# Substitutions in a minibinder against bacterial hypoxanthine phosphoribosyltransferase

The target was a bacterial hypoxanthine phosphoribosyltransferase.

Target sequence: MKNDIERILYSEEEIRGKIKELGSRIAKDYAGKDVIFIGILKGSVMFMSDLLKEVNIPCRMDFMAVSSYGNSAVTSGVVRILKDLDFEIRDKDIIIVEDIIDSGVTLQYLIKYLKARKPRSVEIACLLNKPERRKVEIPVKYLGYDVPDYFLVGYGLDYAEKYRNLPYIAVLKEEIYK

Starting minibinder: GDDGLDPDEVLDELDARLPDADPAEAFELAFEVVVEYFSAIYDRLSEEEANRREREFKRAFRRRYGSRFPFVD

This is the structural model for those sequences.
Amino acid sequence: MKNDIERILYSEEEIRGKIKELGSRIAKDYAGKDVIFIGILKGSVMFMSDLLKEVNIPCRMDFMAVSSYGNSAVTSGVVRILKDLDFEIRDKDIIIVEDIIDSGVTLQYLIKYLKARKPRSVEIACLLNKPERRKVEIPVKYLGYDVPDYFLVGYGLDYAEKYRNLPYIAVLKEEIYK
Amino acid sequence: GDDGLDPDEVLDELDARLPDADPAEAFELAFEVVVEYFSAIYDRLSEEEANRREREFKRAFRRRYGSRFPFVD
């Protein structure tokens, strides 16, 4: 796996420091509120797990499993929901946790889907943002890093279900994915 | 139906509109029907009743459209 890596973009230590910063901000902003974190499987697992350890207030967690249906990553916000929420969210404060946002189209549909259930608020915590890939406007309140349009793996990010378990975020060598 | 929240009546109306829509339009229409239904039940009903109606609607929707519109679980 390490031989497939062109370079480390964010080390494990850098990610840890960023997550402490984000977790502290969230804890301050949501003190005294009934907050539920919703991780978007599978890529958000590493980020979600480490983030919640830094949010030192009472909170709940849940997950959704979603995918683009068919060949829609570029063309439409086609959404397949494989697992919906276990908790009712009416009148709750919601933070959606994503590993990376590129086009934002699938996330836009997911936000509409969740808002229909009348939560009190919906905000986004996102570790990586690819603004060059964006097709829709999505405000991100808790953002880790803006990144160039590199092919990234590690810390939950995969290529063909590989590399998720790397403890850092890295640029994958071009010969691996092309 | 009598309260406008009968899943089969709502989905019968969707069925009537789908033949006139191209694939992208059909997907958006179906998605909007789901979102509007959830919004209506959570606006009008108690939490317990809204949850029950959501499950009934999801079941009816999956029965008709599960392979075509896989955005309810």

Every structure and every effect on binding described here was predicted by computer, and none was measured.

Round 1. Changing the binder's glutamate 54 to lysine made it far less likely to bind, by the model. In helix 3, Glu54 had formed a salt bridge with the target's Arg117, while also lying near the like-charged Asp84. With lysine, the model could not place the binder reliably. Putting a positive charge opposite Arg117 probably cost more than any relief near Asp84 could repay.

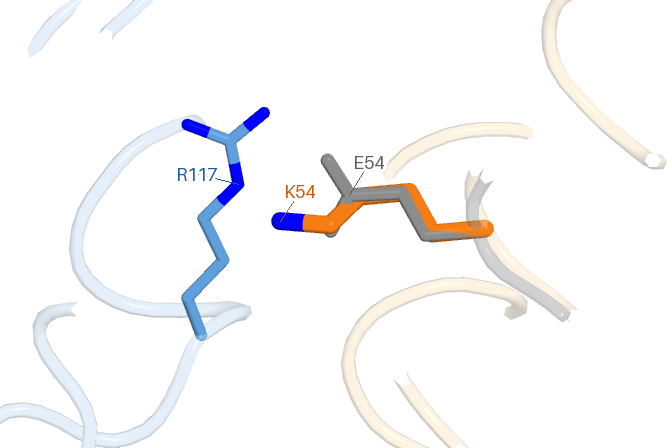
Glutamate 54 to lysine near the target's Arg117, with the variant laid onto the earlier pose, the old side chain in gray, the new one in orange and the target in blue. Dashes in these pictures mark polar contacts in a single prediction; the description keeps to bonds found in a majority of the models.

Round 2. Phenylalanine 71 to serine, in the binder's C-terminal loop, came out behind in the prediction. The ring had only grazed the target's Val79, Ile81 and Tyr113, and serine made similarly faint contact with Arg80, Ile81 and Leu82. Nearby, the binder lost its backbone hydrogen bonds from Pro70 to Ile81 and from Ser67 to Tyr69. A small polar residue may have left the loop less well seated.

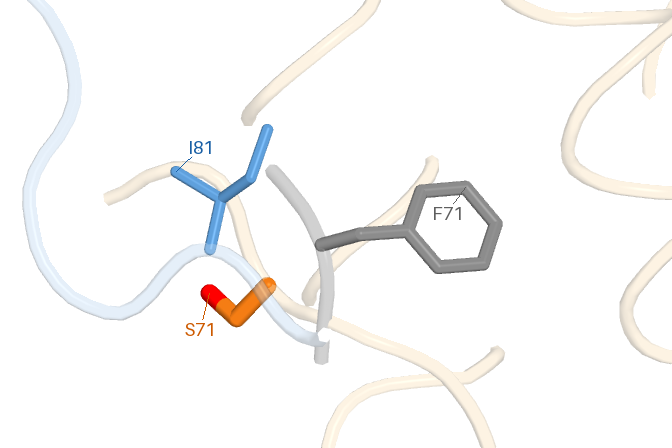
Phenylalanine 71 to serine beside the target's Ile81, with the old binder laid onto the new pose.

Round 3. Predicted affinity fell with leucine 45 to arginine, in the loop between the binder's helices 2 and 3. Both residues hydrogen-bonded to the target's Arg90 through their backbone, so the contacts did not explain the drop.

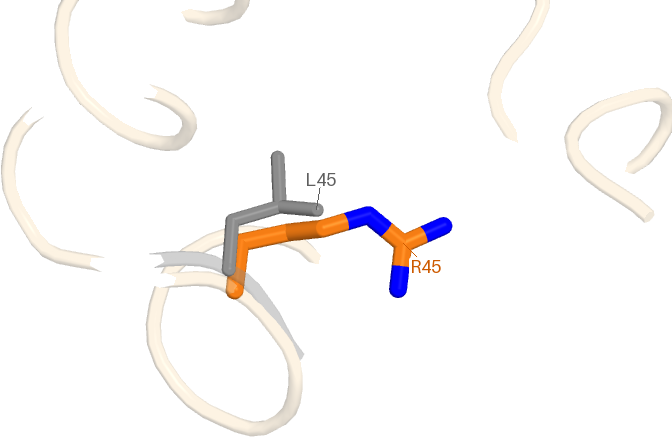
Leucine 45 to arginine, with no target residue near enough to be drawn.

Round 4. Lysine 58 to leucine, in helix 3, was computed to be unfavorable. The lysine had paired with the target's Asp84, despite sitting near the positive Arg117. Leucine found no lasting partner, and the binder shifted on the target. Together with round 1, this suggested that Glu54 and Lys58 complemented the target's Arg117 and Asp84, with each salt bridge outweighing the neighboring repulsion.

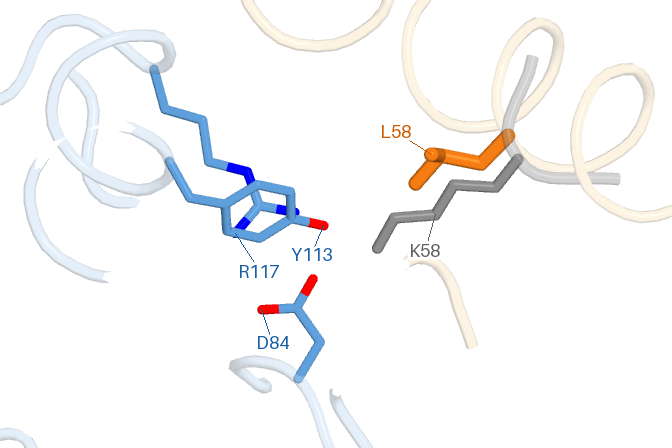
Lysine 58 to leucine, shown with the target's Asp84, Tyr113 and Arg117.

Round 5. With valine 34 to isoleucine, in helix 2, predicted affinity rose. Valine had hardly reached the target's Tyr113, whereas isoleucine, one carbon larger, packed against it. The binder's Phe71 also settled against that tyrosine, while Ser67 moved its backbone hydrogen bond from the target's Tyr69 to Arg80, and Pro70 stopped packing against both. Closer hydrophobic cover of Tyr113 was the likely benefit, and this variant became the best design so far.

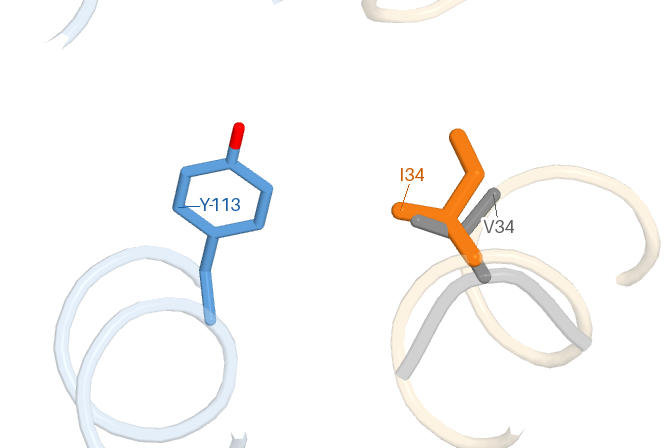
Valine 34 to isoleucine next to the target's Tyr113.

Round 6. Arginine 68 to alanine, at the end of helix 3, left predicted affinity about the same. The arginine had only brushed the target's Tyr69, and the alanine hydrogen-bonded to it through the backbone. The long charged side chain appeared dispensable, but removing it brought no advantage, so Arg68 stayed.

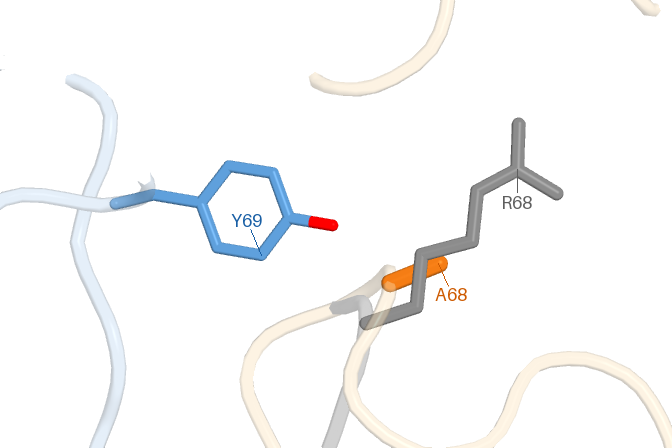
Arginine 68 to alanine beside the target's Tyr69.

Round 7. Phenylalanine 38 to valine, in helix 2, came out far behind in the prediction. The ring had rested against the target's Tyr113 and Arg117, while valine packed only against Ala116. The backbone hydrogen bond between the binder's Pro70 and the target's Ile81 also disappeared. Valine was hydrophobic but presumably too short to replace a broad ring along this target helix.

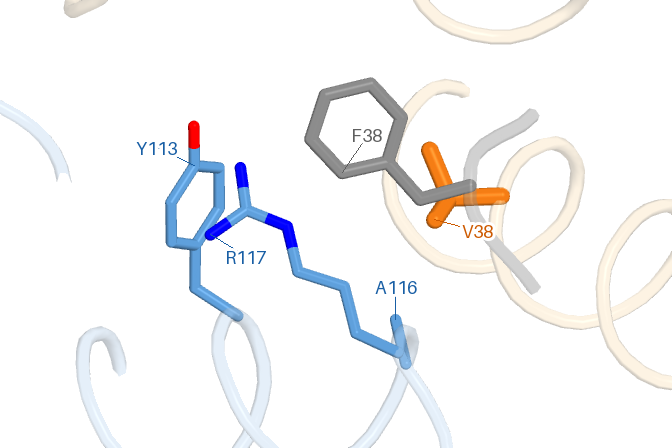
Phenylalanine 38 to valine, shown with the target's Tyr113, Ala116 and Arg117.

Round 8. Tyrosine 42 to phenylalanine, farther along helix 2, was computed to be strongly unfavorable. The new residue kept the backbone hydrogen bond to the target's Arg90 and the packing against Arg117, but no longer lay against Lys118. The binder's Phe38 also came away from Arg117, and its Asn51 from the target's Glu88. The hydroxyl may have helped seat the ring in these charged surroundings, although it had shown no hydrogen bond of its own to the target.

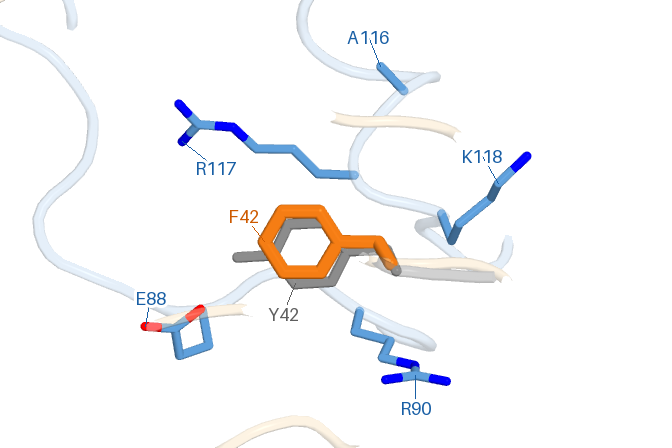
Tyrosine 42 to phenylalanine among the target's Glu88, Arg90, Ala116, Arg117 and Lys118.

Round 9. Serine 67 to aspartate, in helix 3, made the binder less likely to bind, by the model. Serine had hydrogen-bonded to the target's Arg80 through both its side chain and its backbone. Aspartate formed a salt bridge with Arg80, and its backbone bonded to the target's Tyr69 instead. The contacts offered no clear reason for the loss, though an exposed salt bridge often does little more than repay the cost of displacing water.

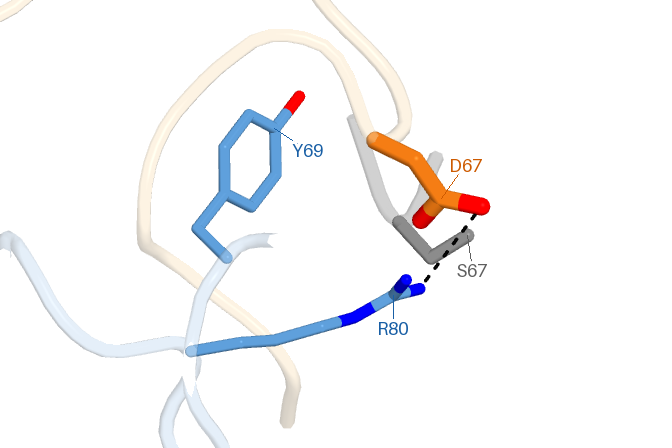
Serine 67 to aspartate near the target's Tyr69 and Arg80.

Round 10. Predicted affinity fell sharply with phenylalanine 31 to arginine, in helix 2. Phe31 had packed against the target's Tyr109, Lys112 and Tyr113, and the arginine variant gave no dependable model of the complex. A long, positively charged side chain was probably hard to accommodate among those rings and beside a lysine.

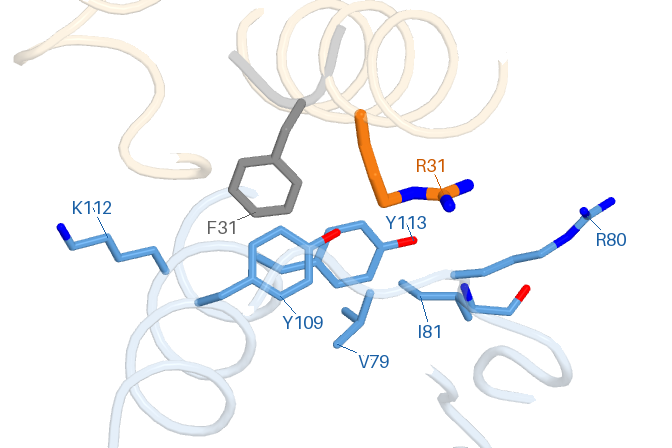
Phenylalanine 31 to arginine, shown with the target's Val79, Arg80, Ile81, Tyr109, Lys112 and Tyr113.

Round 11. Phenylalanine 27 to valine, earlier in helix 2, came out ahead in the prediction. Valine packed against the target's Tyr69 and Val78, just as the ring had. The binder's Phe31 now reached Val78 too, although Ser67 lost its backbone hydrogen bond to the target's Arg80. The smaller side chain may have let helix 2 fit more snugly here. Val27 joined Ile34 in the best design so far.

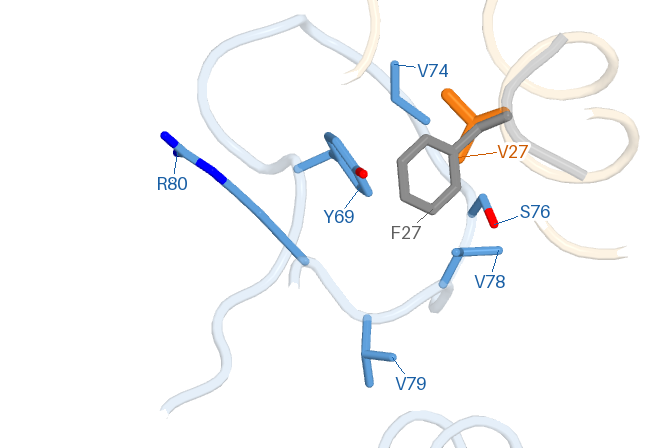
Phenylalanine 27 to valine, with the target's Tyr69, Val74, Ser76, Val78, Val79 and Arg80.

Round 12. Phenylalanine 31 to serine came out roughly level in the prediction. Serine gave up the ring's contacts with the target's Lys112 and Tyr113, but still touched Val78 and Tyr109 and hydrogen-bonded to the latter. The binder's Glu28 lost its hold on Tyr109, while its Ala24 met the target's Ala73. These new contacts may have offset the missing ring, but with no net gain Phe31 was retained.

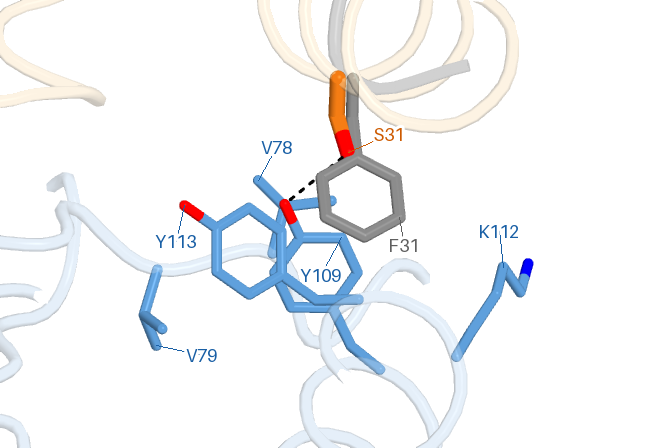
Phenylalanine 31 to serine, shown with the target's Val78, Val79, Tyr109, Lys112 and Tyr113.

Round 13. Phenylalanine 31 to glutamine left the binder much less likely to bind, by the model. Of the ring's partners on the target, glutamine kept only Tyr109. The binder's Glu28 again let go of that tyrosine, this time with no replacement hydrogen bond from position 31. The site thus seemed to accept an aromatic ring or a small hydroxyl-bearing residue, but not the longer polar side chains of glutamine and arginine.

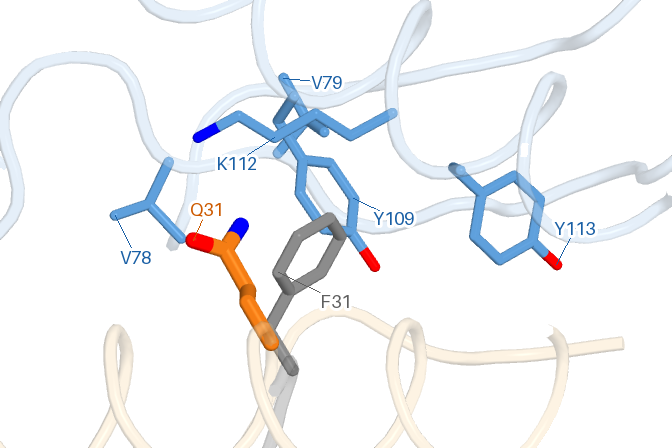
Phenylalanine 31 to glutamine, shown with the target's Val78, Val79, Tyr109, Lys112 and Tyr113.

Round 14. Asparagine 51 to glutamate, in helix 3, was computed to be highly unfavorable. Asparagine had packed against the target's Glu88 and hydrogen-bonded to it. Glutamate stayed close, but replaced that bond with a pairing of negative charges. Repulsion was the likely cause, particularly as the binder's Glu47 had been near Glu88 from the start.

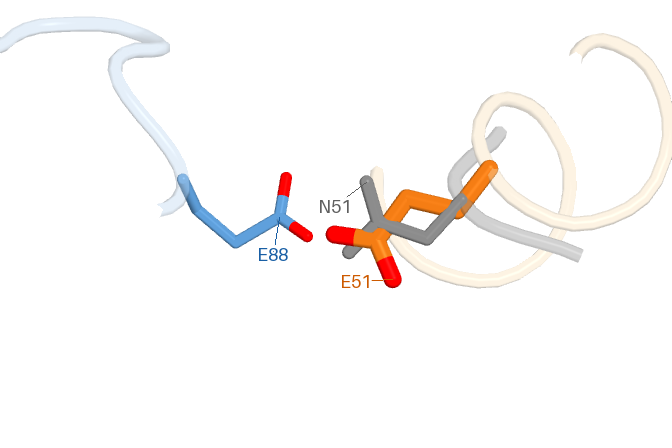
Asparagine 51 to glutamate facing the target's Glu88.

Round 15. Aspartate 73 to valine, at the binder's C-terminus, brought a large fall in predicted affinity. In the best design so far, aspartate only skimmed the target's Ile81 and Leu82, and valine was equally tentative at Asp84. These weak contacts did not account for the size of the effect. The damage may have been indirect, since the binder's Phe71 left the target's Tyr113 and its Phe31 left Val78.

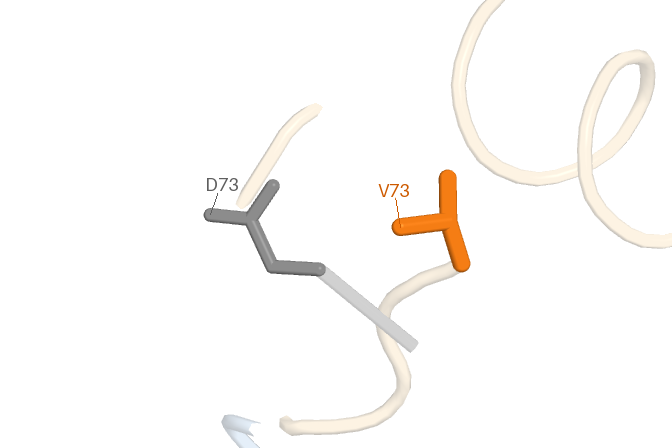
Aspartate 73 to valine, with the old binder laid onto the new pose and no target residue near enough to be drawn.

Round 16. Valine 35 to aspartate, in the middle of helix 2, came out a long way behind in the prediction. Valine had lain in light contact with the target's Lys112, Tyr113 and Ala116, and with aspartate the model found no convincing arrangement of the complex. Even with a lysine nearby, a carboxylate was probably costly to bury in this largely hydrophobic part of the interface.

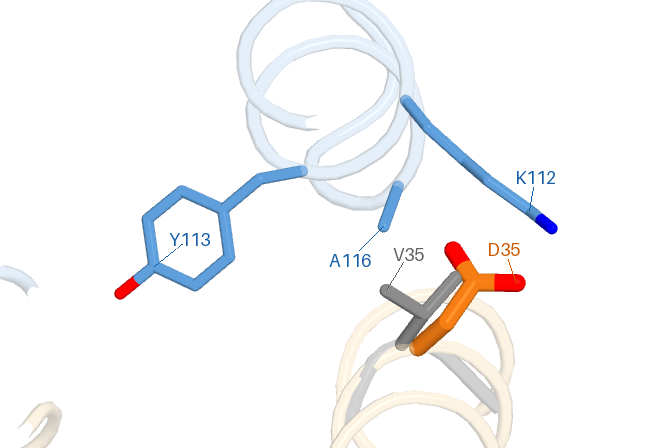
Valine 35 to aspartate near the target's Lys112, Tyr113 and Ala116, with the variant laid onto the earlier pose.

Round 17. Phenylalanine 71 to leucine made the binder far more likely to bind, by the model. By this stage Phe71 packed against the target's Ile81 and Tyr113 and shared a backbone hydrogen bond with Ile81. Leucine kept that bond but packed against Tyr69 instead. The binder also gained contacts from Pro23 to the target's Val74, from Phe31 to Val79, and from the Arg68 backbone to Tyr69, while Glu28 stopped packing against Tyr109. Unlike the earlier serine, leucine preserved hydrophobic bulk, and its shape apparently suited the site better than a ring. It was carried into the best design so far.

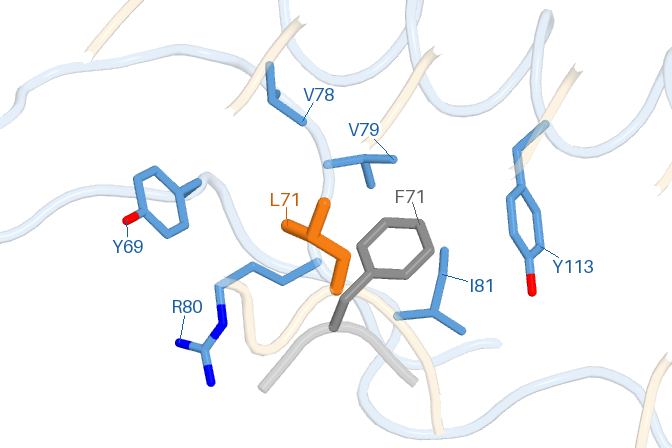
Phenylalanine 71 to leucine among the target's Tyr69, Val78, Val79, Arg80, Ile81 and Tyr113.

Round 18. Predicted affinity dropped steeply with proline 23 to valine, at the start of helix 2. Proline had packed against the target's Val74, whereas valine made no persistent contact. Farther off, the binder's Phe31 lost the target's Val79, and Pro70 and Asp73 lost backbone hydrogen bonds to Arg80 and Ile81, respectively. Proline often suits the first turn of a helix, and its rigidity may have helped hold this end of the binder in place.

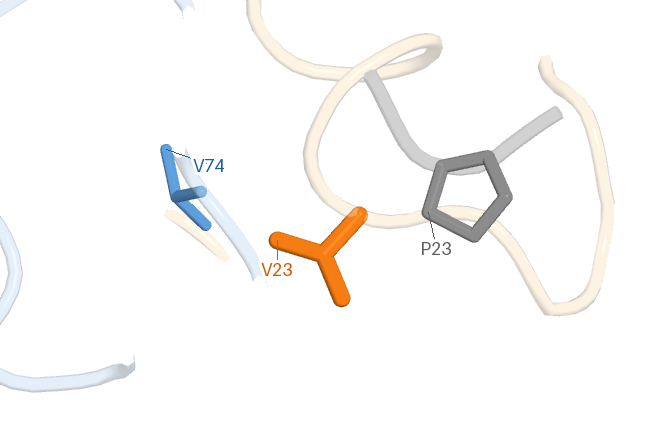
Proline 23 to valine near the target's Val74.

The best design overall came from round 17 and combined valine 34 to isoleucine, phenylalanine 27 to valine and phenylalanine 71 to leucine. It came out far ahead of the starting design in the prediction, with a confidently modelled interface.

Final minibinder: GDDGLDPDEVLDELDARLPDADPAEAVELAFEVIVEYFSAIYDRLSEEEANRREREFKRAFRRRYGSRFPLVD

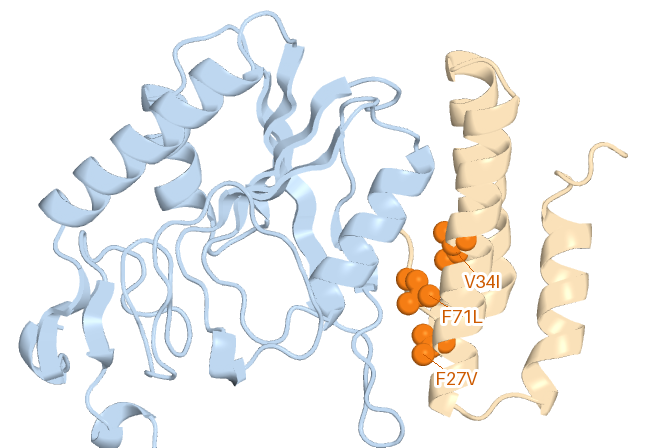
The final complex, with the target in pale blue, the binder in pale orange and the side chains that differ from the start as orange spheres.

For this target, the predictions favored a hydrophobic face on the binder's helix 2, laid against the target helix from Tyr109 to Arg117 and the strand at Val78 and Val79. Size mattered by position: a compact valine at 27, the slightly longer isoleucine at 34, a full ring at 38 and tyrosine specifically at 42. Position 31 made broad contact as phenylalanine and tolerated serine, but not glutamine or arginine. Position 35 did better with valine than with a charge, and Pro23 was preferred beside the target's Val74.

On helix 3, the predictions favored complementary polar residues: Glu54 for the target's Arg117, Lys58 for Asp84 and a neutral hydrogen-bonding Asn51 for Glu88. The C-terminal loop did best with leucine at 71 and aspartate at 73, bonding backbone to backbone with the target's Ile81. The changes to avoid, by the model, were a positive charge facing Arg117, another acid facing Glu88, and charged or long polar side chains in the hydrophobic face. Leu45 and Ser67 were also better left uncharged, even where a charge offered a new salt bridge.